Designing an antibody Fv against CbpM

The target is the chaperone modulator CbpM from Oxalobacteraceae.

Target sequence: MEIEDAIESGQSGICTIEEIAKASGLSLAEVQALVDFGLLVPLDELIEPARFHKDYVRTAVVARRLRDDFELDARGVAVALMLMQRIDALEEELRTRR

Starting Fv, numbered sequentially along each chain: VH: EVKLVESGGGLVQPGGSRKLSCAASGFKLKNHNMAWVRQAPGKGPEWVAFINKDGSEKYYADTVTGRFTISRENAKNTLYLEMSSLRSEDTAMYYCARPTQAKGPSRLLAYWGQGTSVTVSS VL: DVVMTQTPLSLPVSLGDQASISCRSSQSLLDSDGDNELHWYLQKPGQSPKLLIYKASKRVSGVPDRFSGSGSGTDFTLKISRVEAEDLGVYFCSQSLEWPVTFGGGTKLEIK

Structure prediction before any mutation:
């Protein structure tokens, strides 16, 4: 990784569906399926091309691992990701006093 | 491509009932709040009803409260508006509309169908 | 309810002219994020309304840059720098700040 790539990473926040696919190892169709299931939400759906928080690359990487490690189809990956997001939310609530 | 196709309109006598349907394609209905909007001839649009993603929250304009019911079948990608006790003032083009997705509830009606006409005439 | 008032009701123009349409709301449309929840639609004859401008000044992708929106709070303007035949129809403003969502009565852009 070049120094300029590391510096541009410090301004991270926005990426395209193509960048998500490239960084995660999913096809464009597979990333589009995550969008269709509501697991990736565009920053502004009225602007084309659609843009996303760069944190969604991590979501897409987890999706690829679930597909590969457990031989899940798109629906199975979507359910697993939704459950994982609920677990994260509940763990955050537990960290919060009162 | 987001596409919304309304059906079920037509001529109805006062006091009658009608059920409108809106077939959605190009997106999964379950991920979106939905709305109905109507437009009387020569007038501006009037919001009629709203339903959230799972159907747990429904809101109605005062002009239709108690007479209209919004509902959804997410498995069929279809939105409904049941209208009863129809009046001449309900004569309008009826559109289904999809608000934008946003943090918090969005009321911006970004995508509209082509509409289905309801005429209430004695 | 938030009342949306548009002027003029009819705006005759020649092709190539600049057009300006005003919308006034009965209360401020600024939300807590600093966005104006004011939007502009065009309804061409025989068609449903189509969103052109959202949050006062943002163009939906595919809307020509001859359309521009401005204003804040209660007073908003839609400008068309060079009117083309495809721009003719009825323009509506709308607020999405509060229930019920409300619309202006419309401005008909038509040929002189």
């Amino acid at each position: 990784m070049e120094i300029e790539d590391a510096i541009e990473s410090g301004q991270s926040g926005i990426c395209t569906i193509e960048e998500i696919a490239k960084a995660s190892g999913l096809s464009l169709a597979e990333v589009q399926a995550l969008v269709d299931f509501g697991l990736l939400v565009p920053l502004d759906e009225l602007i084309e091309p659609a843009r996303f928080h760069k944190d969604y690359v991590r979501t897409a990487v987890v999706a690829r691992r679930l597909r590969d490690d457990f031989e899940l189809d798109a629906r199975g990956v979507a359910v697993a990701l939704m459950l994982m997001q609920r677990i994260d939310a509940l763990e955050e609530e537990l960290r919060t006093r009162r | 491509e987001v596409k919304l196709v309304e059906s079920g309109g037509g001529l109805v006598q006062p006091g009658g009932s009608r059920k409108l349907s809106c077939a959605a394609s190009g997106f999964k209905l379950k991920n979106h709040n939905m709305a109905w909007v109507r437009q009387a001839p020569g007038k501006g649009p009037e919001w009629v009803a709203f339903i959230n993603k799972d159907g747990s929250e429904k809101y109605y304009a005062d002009t239709v409260t108690g007479r209209f019911t919004i509902s959804r079948e997410n498995a069929k990608n279809t939105l409904y508006l049941e209208m009863s006790s129809l009046r001449s003032e309900d004569t309008a083009m009826y559109y289904c509309a999809r608000p934008t997705q946003a943090k918090g509830p969005s009321r911006l009606l970004a995508y509209w169908g082509q509409g289905t006409s309801v005429t209430v005439s004695s | 309810d938030v009342v949306m008032t548009q002027t003029p009701l009819s705006l005759p123009v020649s092709l190539g002219d600049q057009a300006s349409i005003s919308c006034r709301s009965s209360q401020s449309l600024l939300d807590s994020d600093g966005d104006n929840e004011l939007h502009w639609y065009l309804q061409k004859p025989g068609q449903s309304p189509k969103l052109l401008i959202y949050k006062a000044s943002k163009r939906v992708s595919g809307v020509p840059d001859r359309f521009s929106g401005s204003g804040s709070g209660t007073d908003f303007t839609l400008k068309i720098s060079r009117v083309e035949a495809e721009d003719l129809g009825v323009y509506f403003c709308s607020q999405s700040l509060e229930w019920p969502v409300t619309f202006g009565g419309g401005t008909k852009l038509e040929i002189k």

All structures and binding effects described here are computed predictions, not experimental measurements.

Step 1. With heavy-chain p.Arg98Tyr and light-chain p.Ser61Asp, predicted binding is much weaker than for the starting design, which remains the current lead. Heavy-chain Arg98 forms a salt bridge with target Glu45, while light-chain Ser61 hydrogen-bonds to the backbone of target Leu46 and Glu48. The variant cannot be placed reliably, but removing a positive charge and adding a negative one probably suits this acidic loop poorly.

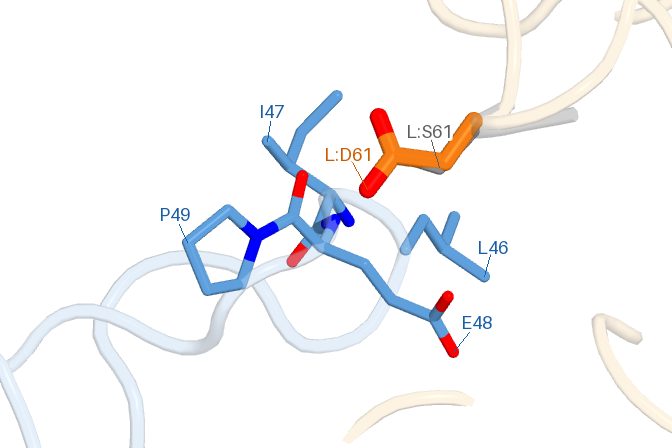
Light-chain p.Ser61Asp overlaid on the earlier pose near target Leu46 to Pro49, with the old side chain gray, the new one orange and target residues blue. The close-ups each come from a single predicted structure, whose polar contacts are dashed; the description keeps to bonds found in a majority of the models.

Step 2. Heavy-chain p.Leu108Val and light-chain p.Val60Leu make predicted binding much weaker. Both original residues only graze target Leu46. The variant has no dependable pose, and such marginal contacts do not explain the loss.

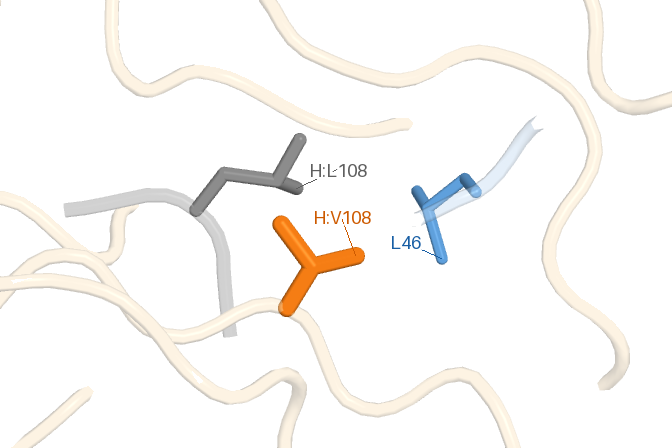
Heavy-chain p.Leu108Val beside target Leu46.

Step 3. Pairing heavy-chain p.Thr100Gly with p.Gln101Arg leaves predicted binding far weaker. In CDR-H3, Thr100 rests against target Glu45 and Leu46, and Gln101 meets target Val41 and hydrogen-bonds through its backbone to Glu45. No convincing complex emerges; glycine may sacrifice packing and loosen the loop.

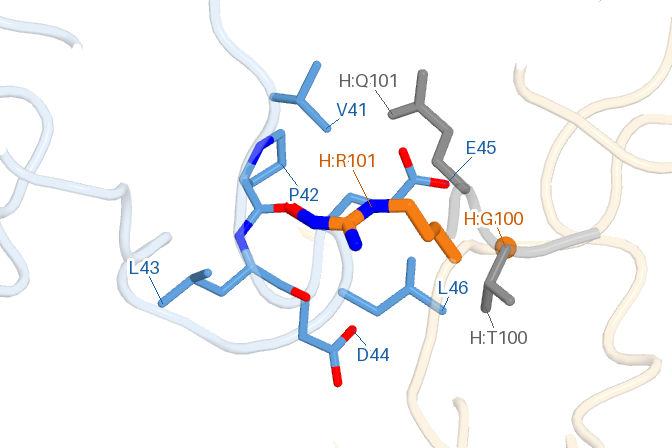
Heavy-chain p.Thr100Gly and p.Gln101Arg with target Val41 to Leu46.

Step 4. For heavy-chain p.Leu108Trp with light-chain p.Arg59Asn, predicted binding is much weaker, so the starting design stays. The old side chains just brush target Leu46 and Ile47, respectively. The new pose is uncertain, leaving the cause unclear.

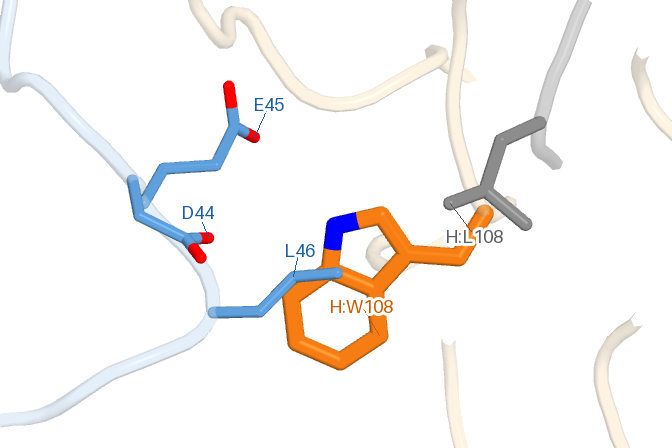
Heavy-chain p.Leu108Trp overlaid on the earlier pose near target Asp44, Glu45 and Leu46.

Step 5. Heavy-chain p.Lys30Phe and p.Thr100Tyr give stronger predicted binding and become the current lead. In CDR-H1, Lys30 hardly reached target Phe37, whereas Phe30 lies against target Met82, a natural hydrophobic partner. Tyr100 keeps the threonine's contacts and adds packing and a hydrogen bond with target Asp44. Either substitution could outweigh the losses: heavy-chain Asn31's bond to the target Asp36 backbone and light-chain Leu51's contact with target Leu46.

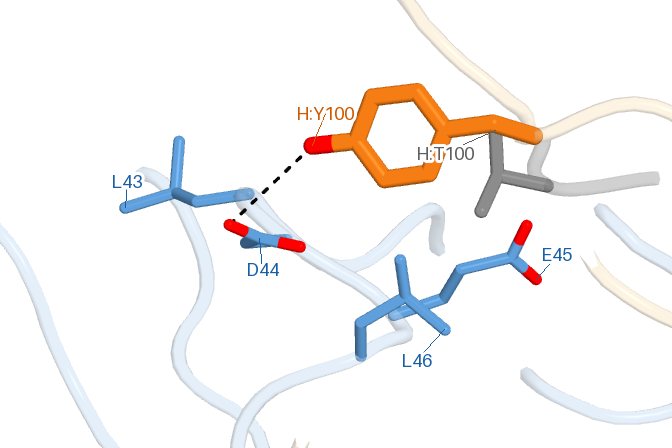
Heavy-chain p.Thr100Tyr with target Leu43 to Leu46.

Step 6. With heavy-chain p.Lys28His, p.His32Phe and p.Gly104Pro, predicted binding is much stronger, and all are carried forward. His28 keeps the lysine's contact with target Phe37 and adds packing and a backbone-to-backbone hydrogen bond with Asp36. Phe32 covers target Asp36, Phe37 and Gly38, where histidine made no lasting contact. Heavy-chain Asn31 now bonds to the target Gly38 backbone. CDR-H1 seems better seated on this helix end, although Pro104, which like glycine has no steady target contact, could help by stiffening CDR-H3.

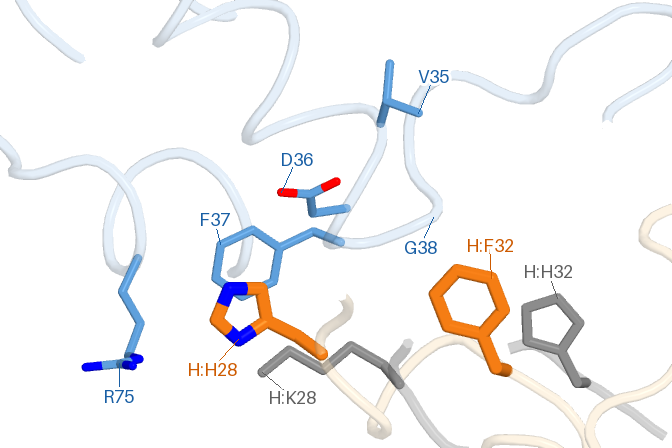
Heavy-chain p.Lys28His and p.His32Phe with target Val35 to Gly38 and Arg75.

Step 7. Heavy-chain p.Phe32Ser and light-chain p.Ser61Asn yield far weaker predicted binding than the current lead. Ser32 loses all the phenylalanine's packing, presumably being too short to reach. Light-chain Asn61 keeps the backbone bond to target Leu46 and still bonds to Glu48, but gives up Ile47. Both losses may matter.

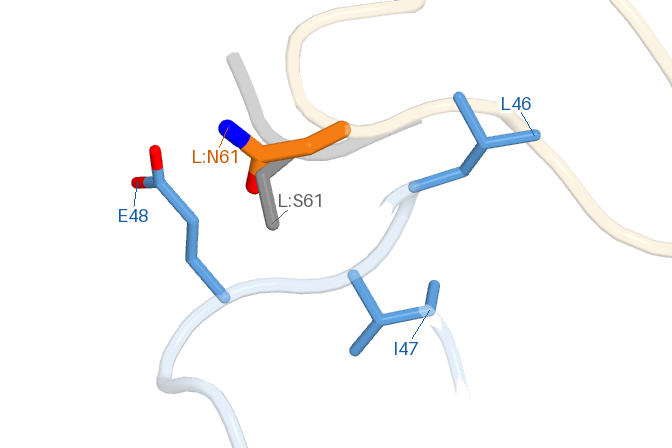
Light-chain p.Ser61Asn with target Leu46, Ile47 and Glu48.

Step 8. After heavy-chain p.His28Val and light-chain p.Tyr54Gln, predicted binding is weaker. Val28 retains the backbone bond to target Asp36 but no longer packs against it. Gln54, in the framework, still hydrogen-bonds to target Asp44 but lacks the ring's packing on Asp44, Leu46 and Ile47. Hydrogen bonds alone appear insufficient, even with a new salt bridge from light-chain Lys58 to target Asp44.

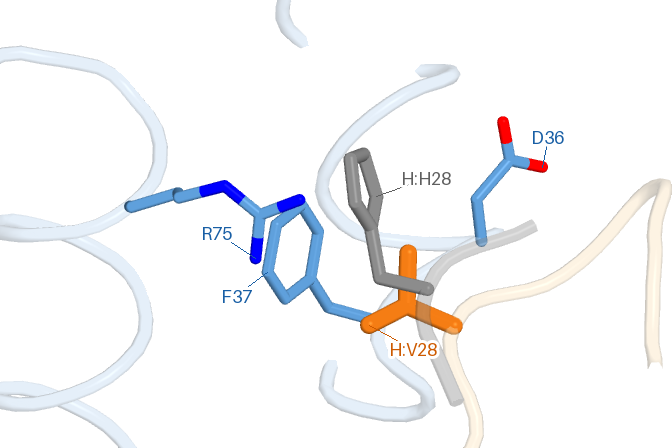
Heavy-chain p.His28Val with target Asp36, Phe37 and Arg75.

Step 9. Together, heavy-chain p.His28Asn, p.Gln101Leu and p.Lys103Ser make predicted binding weaker. Asn28, like valine, loses packing on target Asp36. Leu101 preserves the Val41 contact and backbone bond, but not the glutamine's packing and additional hydrogen bond with target Glu45, which a shorter, nonpolar side chain is ill suited to supply. Neither residue at 103 engages the target steadily.

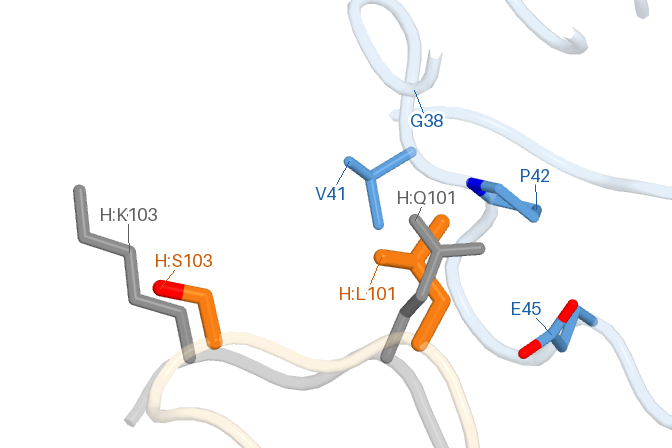
Heavy-chain p.Gln101Leu and p.Lys103Ser with target Gly38, Val41, Pro42 and Glu45.

Step 10. Heavy-chain p.Phe30Met and p.Ala110Ser leave predicted binding about the same, and the current lead stands. Met30 covers target Phe37 and Met82, as phenylalanine does, and reaches Ala78 too, suggesting that either hydrophobic side chain fits. Ser110, like alanine, only skims the target. Elsewhere, heavy-chain Asn31 loses its bond to target Gly38, and heavy-chain Phe32 its contact with Phe37.

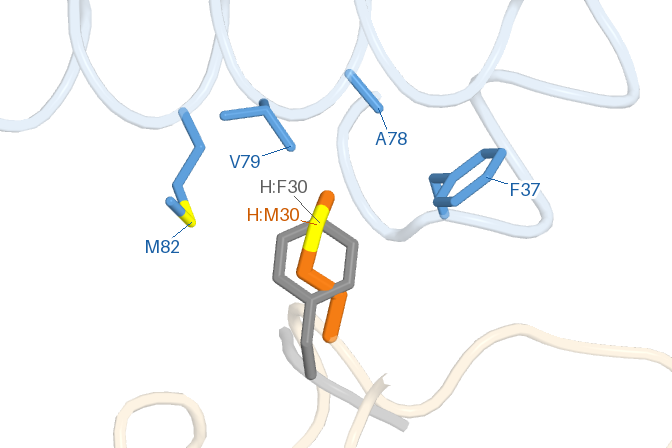
Heavy-chain p.Phe30Met with target Phe37, Ala78, Val79 and Met82.

Step 11. When heavy-chain p.Phe30Met comes with p.Asn31Gly, predicted binding is stronger, and this variant becomes the current lead. Met30 maintains the contacts with target Phe37 and Met82. Gly31 surrenders the asparagine's packing and hydrogen bond at target Gly38, so the contacts do not explain the gain. Step 10 hints that glycine matters, perhaps by letting the loop relax, but it is not tested alone.

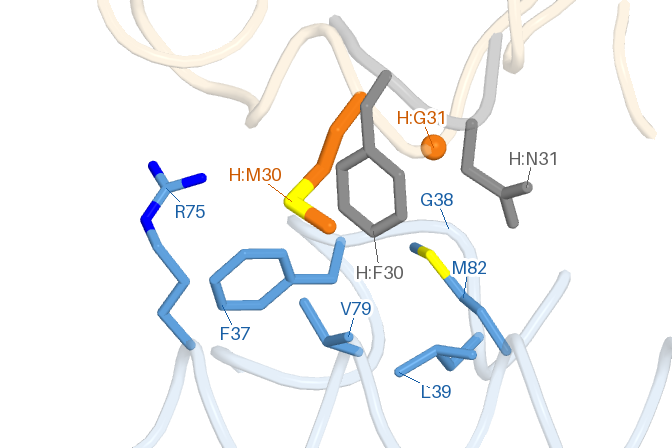
Heavy-chain p.Phe30Met and p.Asn31Gly with target Phe37, Gly38, Leu39, Arg75, Val79 and Met82.

Step 12. Heavy-chain p.His28Trp plus p.Tyr100Lys produces weaker predicted binding. Trp28 keeps the histidine's contacts and extends to target Arg75. Lys100 forms a salt bridge with target Asp44 but loses the tyrosine's packing there, and heavy-chain Ala102 loses its backbone bond to target Glu45. A flexible charged side chain may be a poor replacement for the ring, though tryptophan could share responsibility.

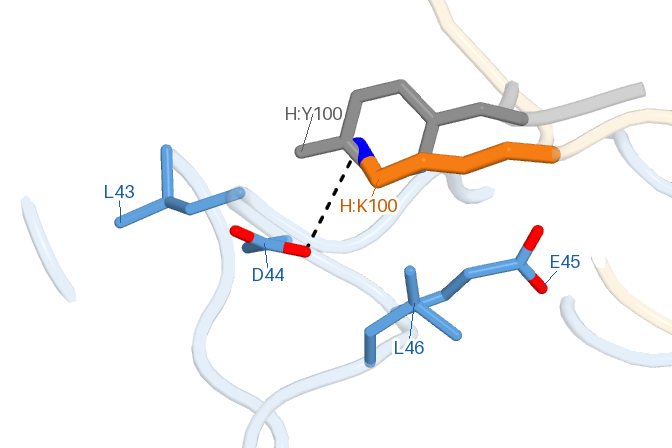
Heavy-chain p.Tyr100Lys with target Leu43 to Leu46.

Step 13. With heavy-chain p.Gly26Lys and p.His28Phe, predicted binding is far weaker. Lys26, like glycine, scarcely meets target Asp36, and Phe28 reproduces the histidine's contacts. Heavy-chain Ala102 loses its bond to target Glu45, while heavy-chain Tyr111 gains one. These shifts hardly explain so large a drop; the loop may need glycine's backbone freedom at 26.

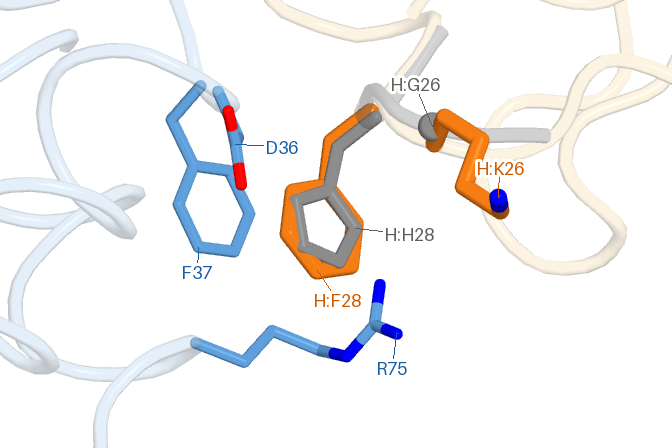
Heavy-chain p.Gly26Lys and p.His28Phe with target Asp36, Phe37 and Arg75.

Step 14. Combining heavy-chain p.His28Asn, p.Phe32Tyr and p.Gln101Gly gives weaker predicted binding. Tyr32 gains a hydrogen bond to the target Val35 backbone but leaves Asp36 and Phe37. Asn28 again loses packing on target Asp36, and Gly101 keeps its backbone bond but cannot reach target Val41. The added polar contact apparently fails to repay the lost packing.

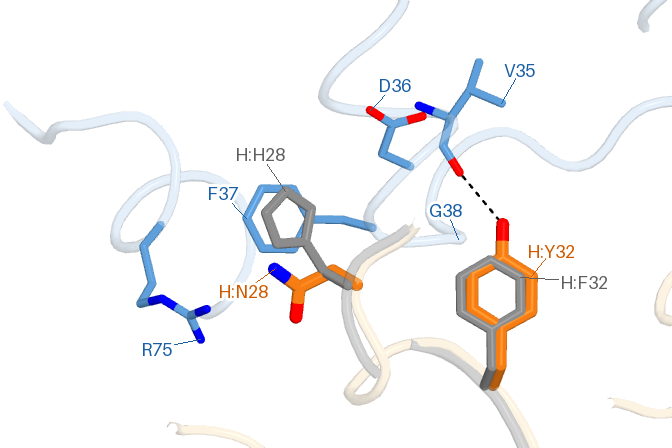
Heavy-chain p.His28Asn and p.Phe32Tyr with target Val35 to Gly38 and Arg75.

Step 15. For heavy-chain p.Arg98Pro with p.Tyr111Val, predicted binding is weaker. Target Glu45 loses both the arginine's salt bridge and the tyrosine's packing, and neither replacement makes steady contact. As in step 1, this is consistent with a need for positive charge here.

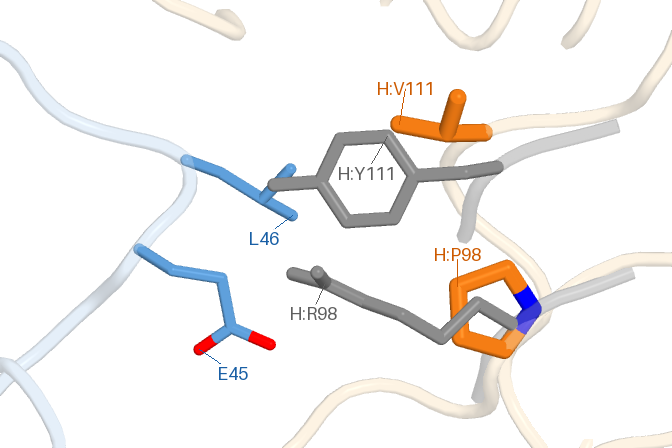
Heavy-chain p.Arg98Pro and p.Tyr111Val with target Glu45 and Leu46.

Step 16. Heavy-chain p.Phe27Trp and p.Gly31Ser, with light-chain p.Tyr54Ser, make predicted binding much weaker. Trp27 stays as peripheral to target Asp36 as phenylalanine. Ser31 adds a bond to the target Phe37 backbone and packs against Gly38. Light-chain Ser54, however, loses the tyrosine's bond to target Asp44 and its packing along that loop, a plausible cause that echoes step 8.

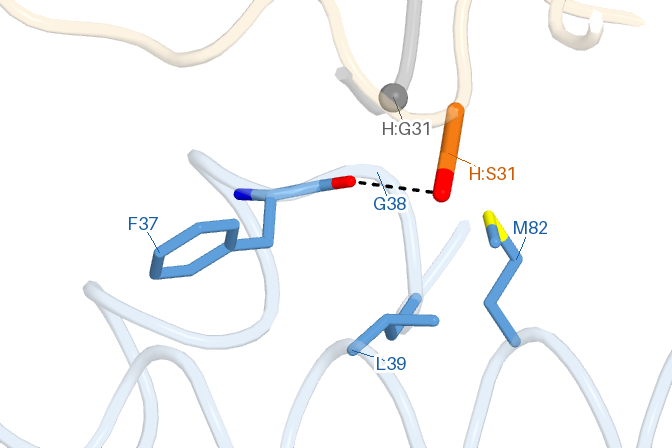
Heavy-chain p.Gly31Ser with target Phe37, Gly38, Leu39 and Met82.

The best design is that of step 11, with a confidently modelled interface and much stronger predicted binding than the start. It carries heavy-chain p.Lys28His, p.Lys30Met, p.Asn31Gly, p.His32Phe, p.Thr100Tyr and p.Gly104Pro.

Final sequence: VH: EVKLVESGGGLVQPGGSRKLSCAASGFHLMGFNMAWVRQAPGKGPEWVAFINKDGSEKYYADTVTGRFTISRENAKNTLYLEMSSLRSEDTAMYYCARPYQAKPPSRLLAYWGQGTSVTVSS VL: DVVMTQTPLSLPVSLGDQASISCRSSQSLLDSDGDNELHWYLQKPGQSPKLLIYKASKRVSGVPDRFSGSGSGTDFTLKISRVEAEDLGVYFCSQSLEWPVTFGGGTKLEIK

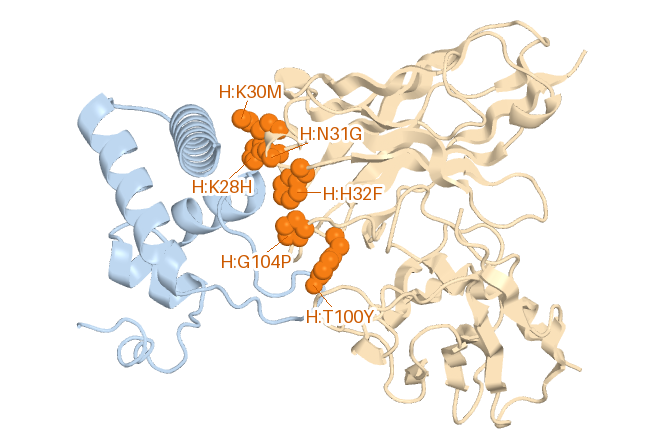
The final complex, with the target pale blue, the binder pale orange and side chains that differ from the start as orange spheres.

The predictions favor a binder that grips two patches of CbpM. Around target Asp36, Phe37, Gly38 and Met82, they favor heavy-chain histidine at 28, hydrophobic methionine or phenylalanine at 30, glycine at 31 alongside the methionine, and phenylalanine at 32.

Along the acidic loop, they favor heavy-chain Arg98 as a counter-charge to target Glu45, with Tyr111 packing against that glutamate and the Gln101 and Ala102 backbones bonding to it. Heavy-chain Tyr100 and light-chain Tyr54 each offer a hydrogen bond to target Asp44 and a ring against Leu46, while small, polar light-chain Ser61 meets the backbone of target Leu46 and Glu48.

The predictions argue against trading ring packing for polar contacts, removing positive charge or adding negative charge near that loop, and assuming that peripheral positions such as heavy-chain 26 and 108 are free to change. Because every step combines substitutions, these individual preferences remain inferences.